# Fitting a minibinder to the loops of a zinc ribbon protein

A site made of loops poses an awkward chemical problem. Exposed backbone groups, oily side chains and charges sit side by side, and a binder must compensate for the water it strips from the polar ones. The target here is a GRF-like zinc ribbon domain-containing protein from Aspergillus, and the binder is an 82-residue helical minibinder. All structures and outcomes are computed predictions, not laboratory measurements.

Target sequence: MDPTSPHWAIRKAPRCLTCGSETRHRRTSRNNPNGNAGRPLYECTNSKCLKFSCFGDMRGVLMENPACNCSSLLHSRLQIAGRDRQYPRALHYTCAVGRCSYFSYLTNERDEKIIYTDPILAPAEMARRGL

Starting binder: MNEEMREFIEEQKEYLEKEAKKYGGKFEKEFEKMLKELDLVQENLFEEDPNPYYVEMYKERIREGIKEFLKKIEEEDKSSSQ

Backbone model:
């Protein structure tokens, strides 16, 4: 099976880390310009919160990724920061299952944040890059 | 729940329980923590029909994690027996 498929892999909806409400299955807009069109995700159900919790697939979850804070056996997910973020396009690890607030920027040997400078590609192509 | 992952995790839990008995309860808390970590994997992964690539990736991660855990237990046991 192609590892780039936007397949639901994470079976348990996490609780929202901001407000504690349940989350639900959603998909990113098919018009998403950041390589995530149609991508499965969990989103808070509280109408006054609606925060993103985590993606529901295995994109960016690689063998070499560090573990997140919630388990030594659960790999973190590598993501590209959106343009709305403090460091647009910075590579970072986050909890892949939405259960903890683990967050770590990738840095080079000079402790500088690694920025994704290549074009944003279609979801399947981004997934092949481990993103 | 993916049946292959469920069966694999149950096999790993049985293996850990057997290994724990070799130490006569000396590392009970450490083994309990590892068993709980396996429960977290089982709880979160995978949906009914997952990409088999990731199933195999996580099986390998779990094997490596348990190997590292048991190595640390063995080293700790040797150190504390002096």

Each trial is compared with the working design, the best one so far.

## Y58N

The binder's Tyr58, in helix 3, lies against target Met58, Val61, Leu74 and His75 and hydrogen-bonds to the His75 backbone. Suppose it were asparagine: would predicted binding be poorer?

Result: Yes, poorer. Asn58 only grazes target Met58, probably being too short to replace the ring and its hydroxyl. Tyrosine stays.

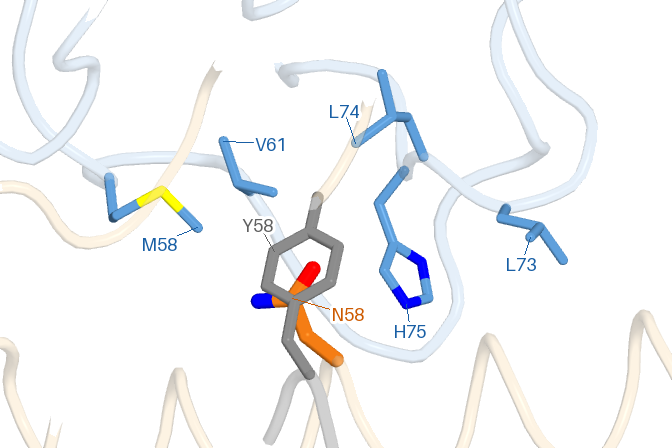
Y58N near target Met58, Val61, Leu74 and His75, with the old side chain gray, the new one orange and target residues blue. In every panel, a dashed line is a polar contact in that particular model; the text goes by what most predictions agree on, which may be fewer bonds.

## D49Y

The binder's loop residue Asp49 has no stable contact with the target. Does tyrosine make a stronger predicted partner?

Result: No, a weaker one, so Asp49 stays. Tyr49 finds no lasting contact either. The cost may be indirect, since nearby binder residues lose contacts with target Met58, Val97 and Arg99.

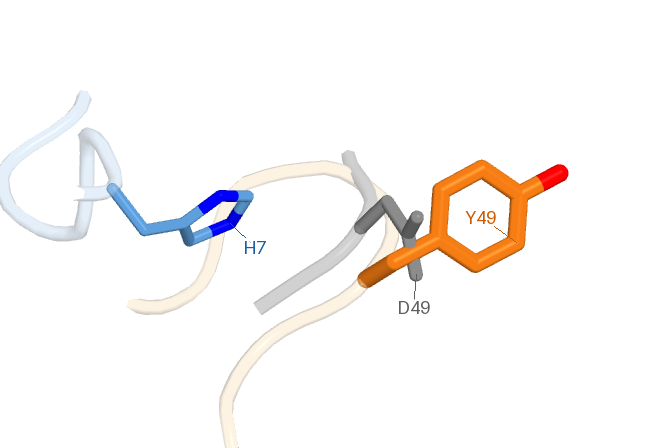
D49Y with target His7.

## E37D

In helix 2, the binder's Glu37 touches target Ser71, Ser72 and Leu73 and hydrogen-bonds to Ser72. Is aspartate a predicted upgrade or downgrade?

Result: An upgrade, and E37D joins the working design. Asp37 keeps those contacts and adds a hydrogen bond from its backbone to target Ser71. The shorter side chain may let the helix settle closer to the serines.

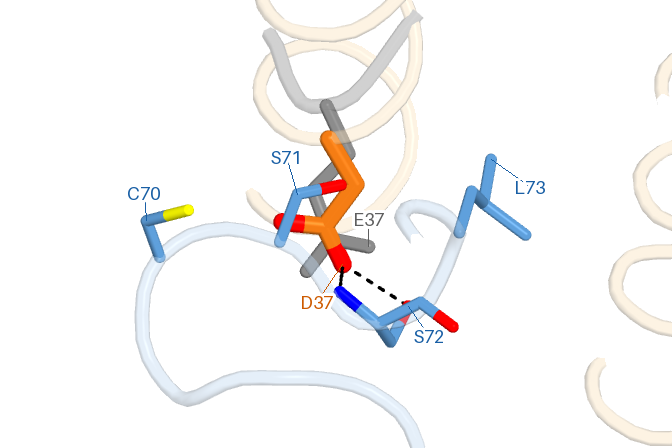
E37D beside target Ser71, Ser72 and Leu73.

## N44I and R61I

The binder's Asn44 pairs backbones with target Arg11 and touches Val97. Its Arg61 meets target Met63 and His75 and hydrogen-bonds to the Ser72 backbone. Is the variant with two isoleucines predicted to bind worse?

Result: No, better, and both are kept. Ile44 extends the backbone pairing to target Lys12 and adds contact with Arg99. Ile61 gives up the hydrogen bond but still meets target Met63 and His75. Nonpolar side chains plausibly suit these partly oily patches, though neither substitution can be credited alone.

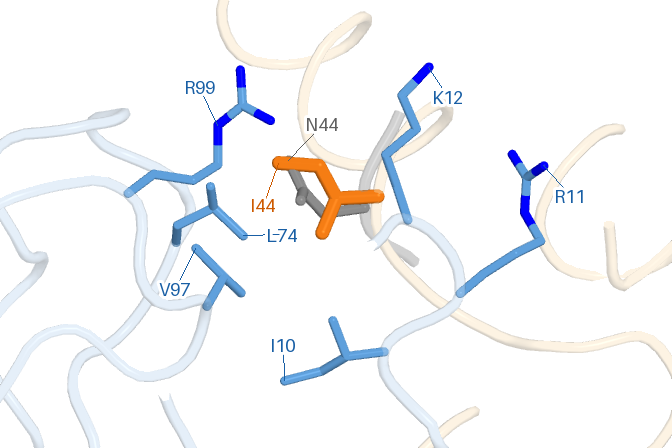
N44I among target Arg11, Lys12, Val97 and Arg99.

## N51Q and I62V

The binder's Asn51 just brushes target Asp2, and its Ile62 is similarly distant from target Leu73. How does predicted binding shift with this pair?

Result: Downward, so both are dropped. Gln51 reaches target His7 and Val62 remains marginal, while binder Asp37 loses its bond to target Ser71. That loss may matter, but the responsible substitution is unclear.

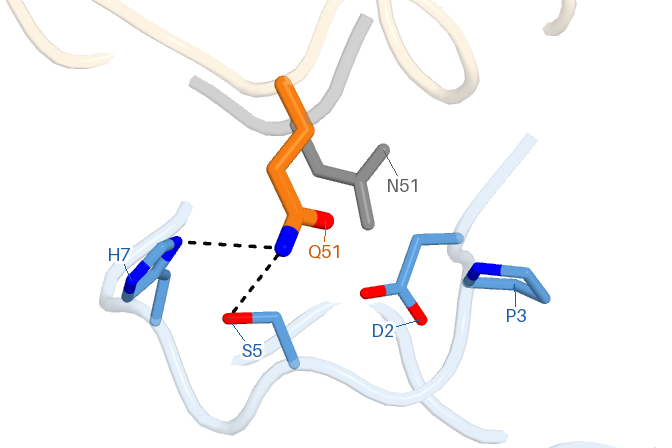
N51Q near target Asp2, Pro3 and His7.

## N51D

Suppose the binder's Asn51, still lightly touching target Asp2, became aspartate. Would the model show a poorer binder?

Result: No, about as good as before. Asp51 rests against target Met1, apparently trading one minor contact for another. Asn51 remains.

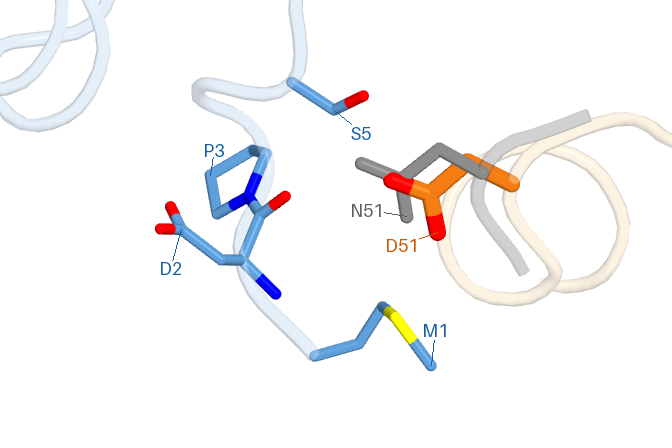
N51D near target Met1 and Asp2.

## E47D and Y58K

The binder's Glu47 touches target Trp8 and Arg11. Its Tyr58 now contacts target Met58 and hydrogen-bonds to the Leu73 and His75 backbones. Do these substitutions give a stronger predicted partner?

Result: No, a far weaker one, and neither is kept. Asp47 forms a salt bridge with target Arg11 but leaves Trp8. Lys58 turns to target Ala9, and binder Asp37 loses its bonds to target Ser72. Losing the tyrosine is a likely contributor, given Y58N, although this pair cannot establish that.

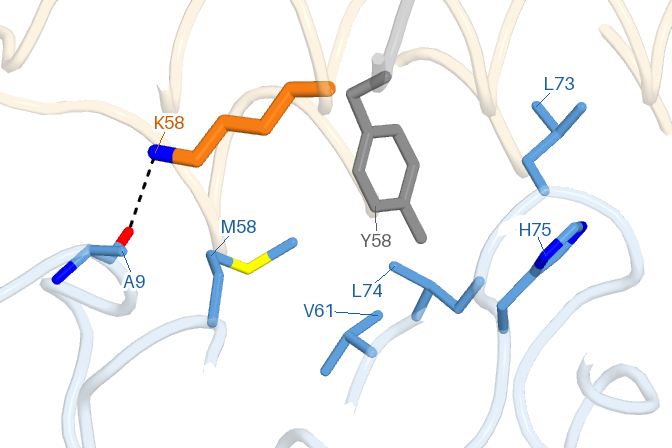
Y58K with target Ala9, Met58, Leu73 and His75.

## L38R

The binder's Leu38 sits against target Leu73. Is arginine a predicted upgrade or downgrade?

Result: A large downgrade, so leucine stays. The variant has no reliable modelled pose, leaving its contacts unknown. A long, charged side chain presumably fits poorly against a leucine.

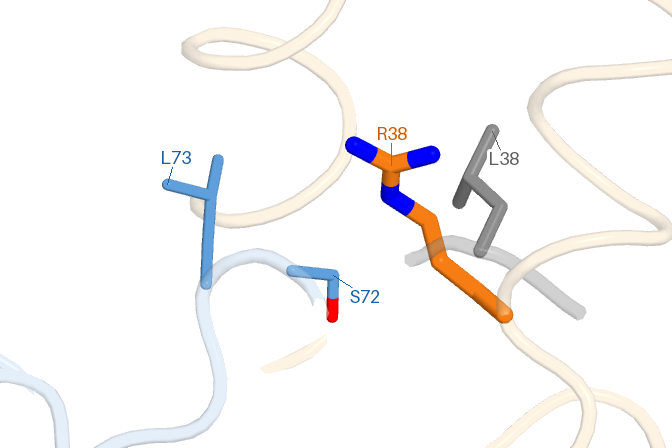
L38R with target Ser72 and Leu73.

## F46W

The binder's Phe46 shares a backbone hydrogen bond with target Ala9. Is tryptophan predicted to bind worse?

Result: No, equivalently, and Phe46 remains. Trp46 only skims target Ala9 and Arg11, but binder Glu47 takes over the bond to Ala9, which may offset the loss.

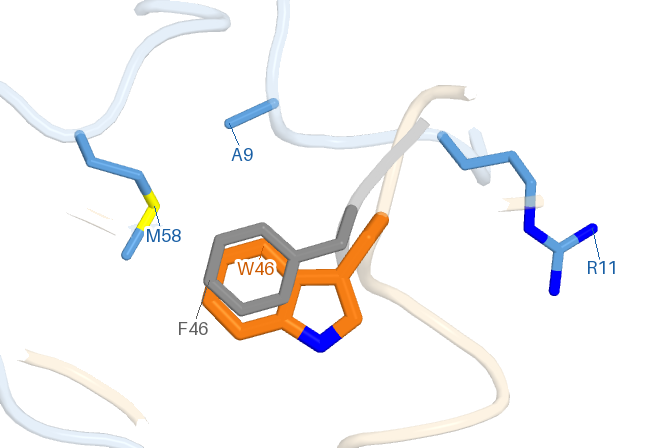
F46W near target Ala9, Arg11 and Met58.

## E47P

The binder's Glu47 lies in a loop, against target Trp8 and Arg11. How does predicted binding shift with proline?

Result: Upward, and E47P is carried forward. Pro47 nestles against target Trp8 and Ala9, and binder Phe46 also gains packing with Ala9. Proline restricts the backbone and offers a nonpolar ring, so it may both steady the loop and complement the tryptophan.

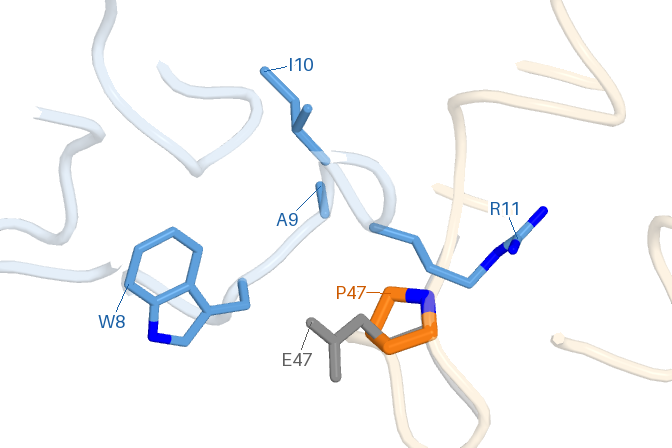
E47P beside target Trp8, Ala9 and Arg11.

## N51Y

The binder's Asn51 now hydrogen-bonds to the backbone of target Asp2 and touches His7. Would tyrosine make for poorer predicted binding?

Result: No, about the same, so Asn51 stays. Tyr51 meets target Pro6 and hydrogen-bonds to His7, but binder Tyr53 and Tyr54 lose packing against target Pro3. Gains and losses seem to cancel.

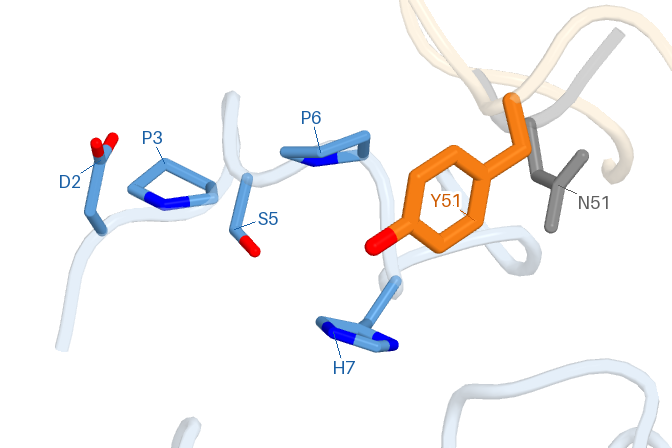
N51Y with target Asp2, Pro3, Pro6 and His7.

## E64R and G65D

The binder's Glu64 touches target Met63, while its Gly65 scarcely reaches target Leu73. Does this pair make a stronger predicted partner?

Result: No, an equivalent one, and it is not adopted. Arg64 hydrogen-bonds to the backbone of target Met63, and Asp65 meets Leu73 and bonds to His75. Weakened contacts at binder Asp37 and Glu60 may offset these additions.

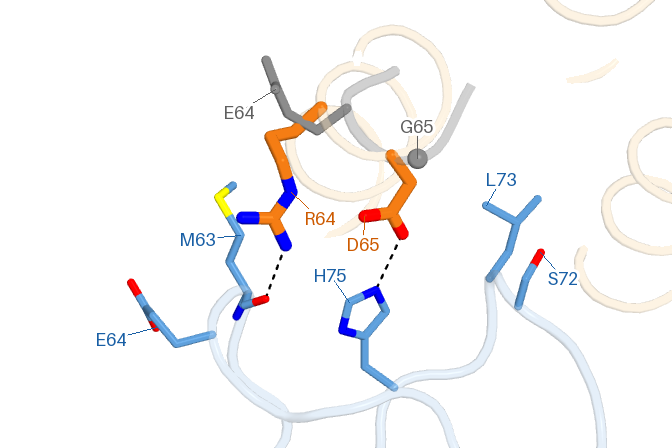
E64R and G65D near target Met63, Leu73 and His75.

## E60K

The binder's Glu60 leans on target Met63. Is reversing its charge a predicted upgrade or downgrade?

Result: Neither; it is a sideways move, and Glu60 stays. Lys60 makes the same contact, which probably depends on the side chain's carbon stem more than its charged tip.

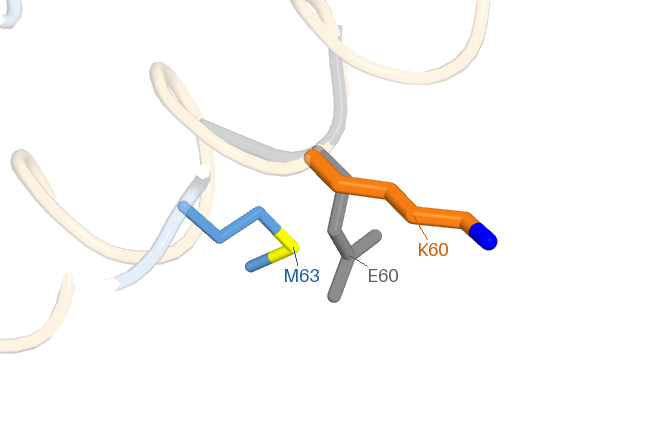
E60K beside target Met63.

## N51H and Y54M

The binder's Asn51 engages target Asp2 and His7. Its Tyr54 lies against target Pro3 and Met58 and hydrogen-bonds to the Pro3 backbone. Is this variant predicted to bind worse?

Result: Yes, far worse, and both are dropped. His51 moves to target Met1, and Met54 touches Ala9 and Met58. Both hydrogen bonds to the target's N-terminal backbone disappear, perhaps loosening that end of the interface.

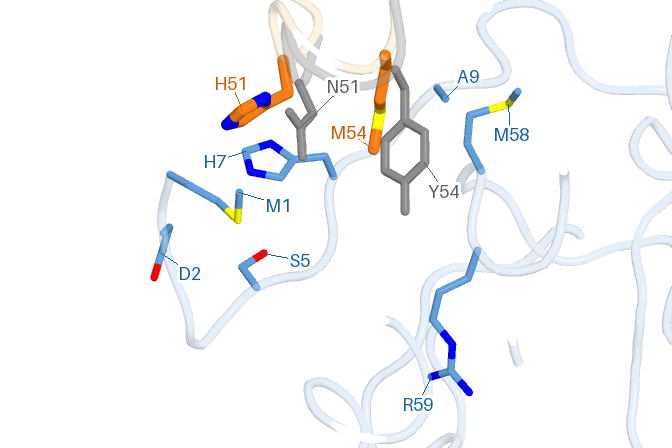
N51H and Y54M with target Met1, Asp2, His7, Ala9 and Met58.

## L38M and F46L

The binder's Leu38 contacts target Leu73. Its Phe46 now touches target Ala9 and Met58 and uses its backbone to bond with Ala9 and Arg11. How does predicted binding shift with these substitutions?

Result: Sharply downward, so neither is kept. Met38 still meets target Leu73, but Leu46 only brushes Ala9 and Arg11, and binder Asp37 loses contacts with the target serines. The missing aromatic ring is a plausible cause, though L38M may contribute.

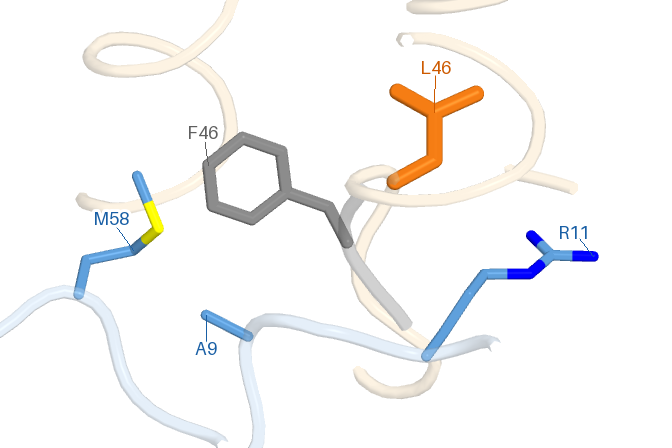
F46L near target Ala9, Arg11 and Met58.

## Y54M

Suppose only the binder's Tyr54, which contacts target Pro3 and Met58, became methionine. Would predicted binding be poorer?

Result: No, about as good, and Tyr54 remains. Met54 keeps target Met58 and lets go of Pro3. The earlier large drop therefore seems to require N51H, acting alone or together with Y54M.

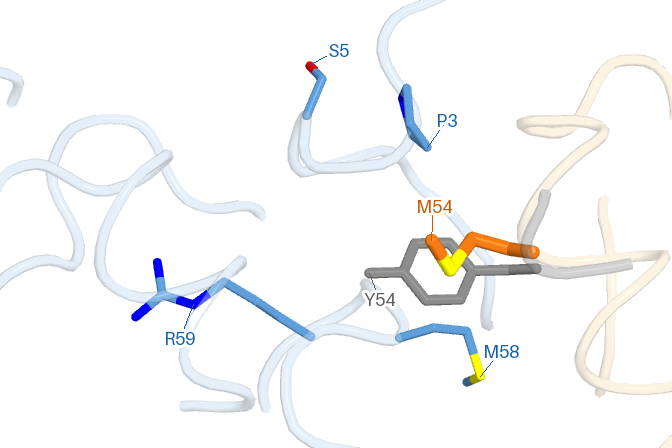
Y54M with target Pro3 and Met58.

## The final design

The best design carries E37D, N44I, E47P and R61I. It is predicted to bind far better than the starting design, with a confidently modelled interface.

Final binder: MNEEMREFIEEQKEYLEKEAKKYGGKFEKEFEKMLKDLDLVQEILFPEDPNPYYVEMYKEIIREGIKEFLKKIEEEDKSSSQ

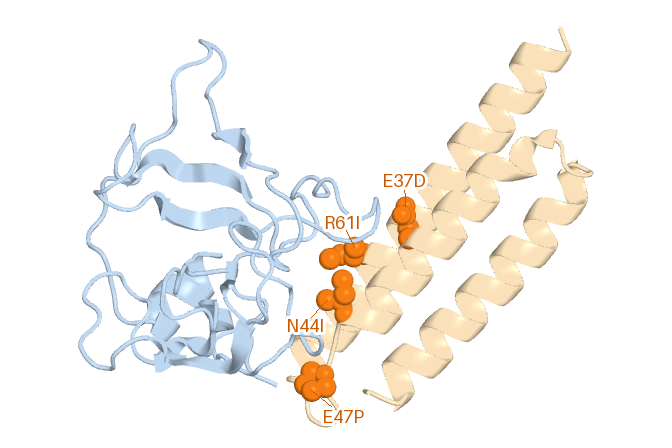
The final complex, with the target pale blue, the binder pale orange and side chains that differ from the start as orange spheres.

## What this target wants

The predictions favor close nonpolar packing combined with hydrogen bonds to the target's loop backbones. On binder helix 2, that means a short aspartate at 37 for target Ser71 and Ser72, and leucine at 38 against Leu73. Isoleucines at binder positions 44 and 61 are favored as a pair, facing target Val97 and Met63 respectively.

In the binder's loop, the models favor an aromatic residue at 46, backbone pairing with target Ala9, Arg11 and Lys12, and proline at 47 against Trp8. On helix 3, they favor tyrosine at 58, spanning target Met58 and the backbone around His75.

Binder positions 51, 54, 60, 64 and 65 accept some changes without predicted gain, but such tolerance may not survive combination, as with His51 and Met54. The predictions argue against arginine at 38, tyrosine at 49 and replacing Tyr58 with a small polar residue. Across the site, new contacts seem to offer little when they disturb existing ones.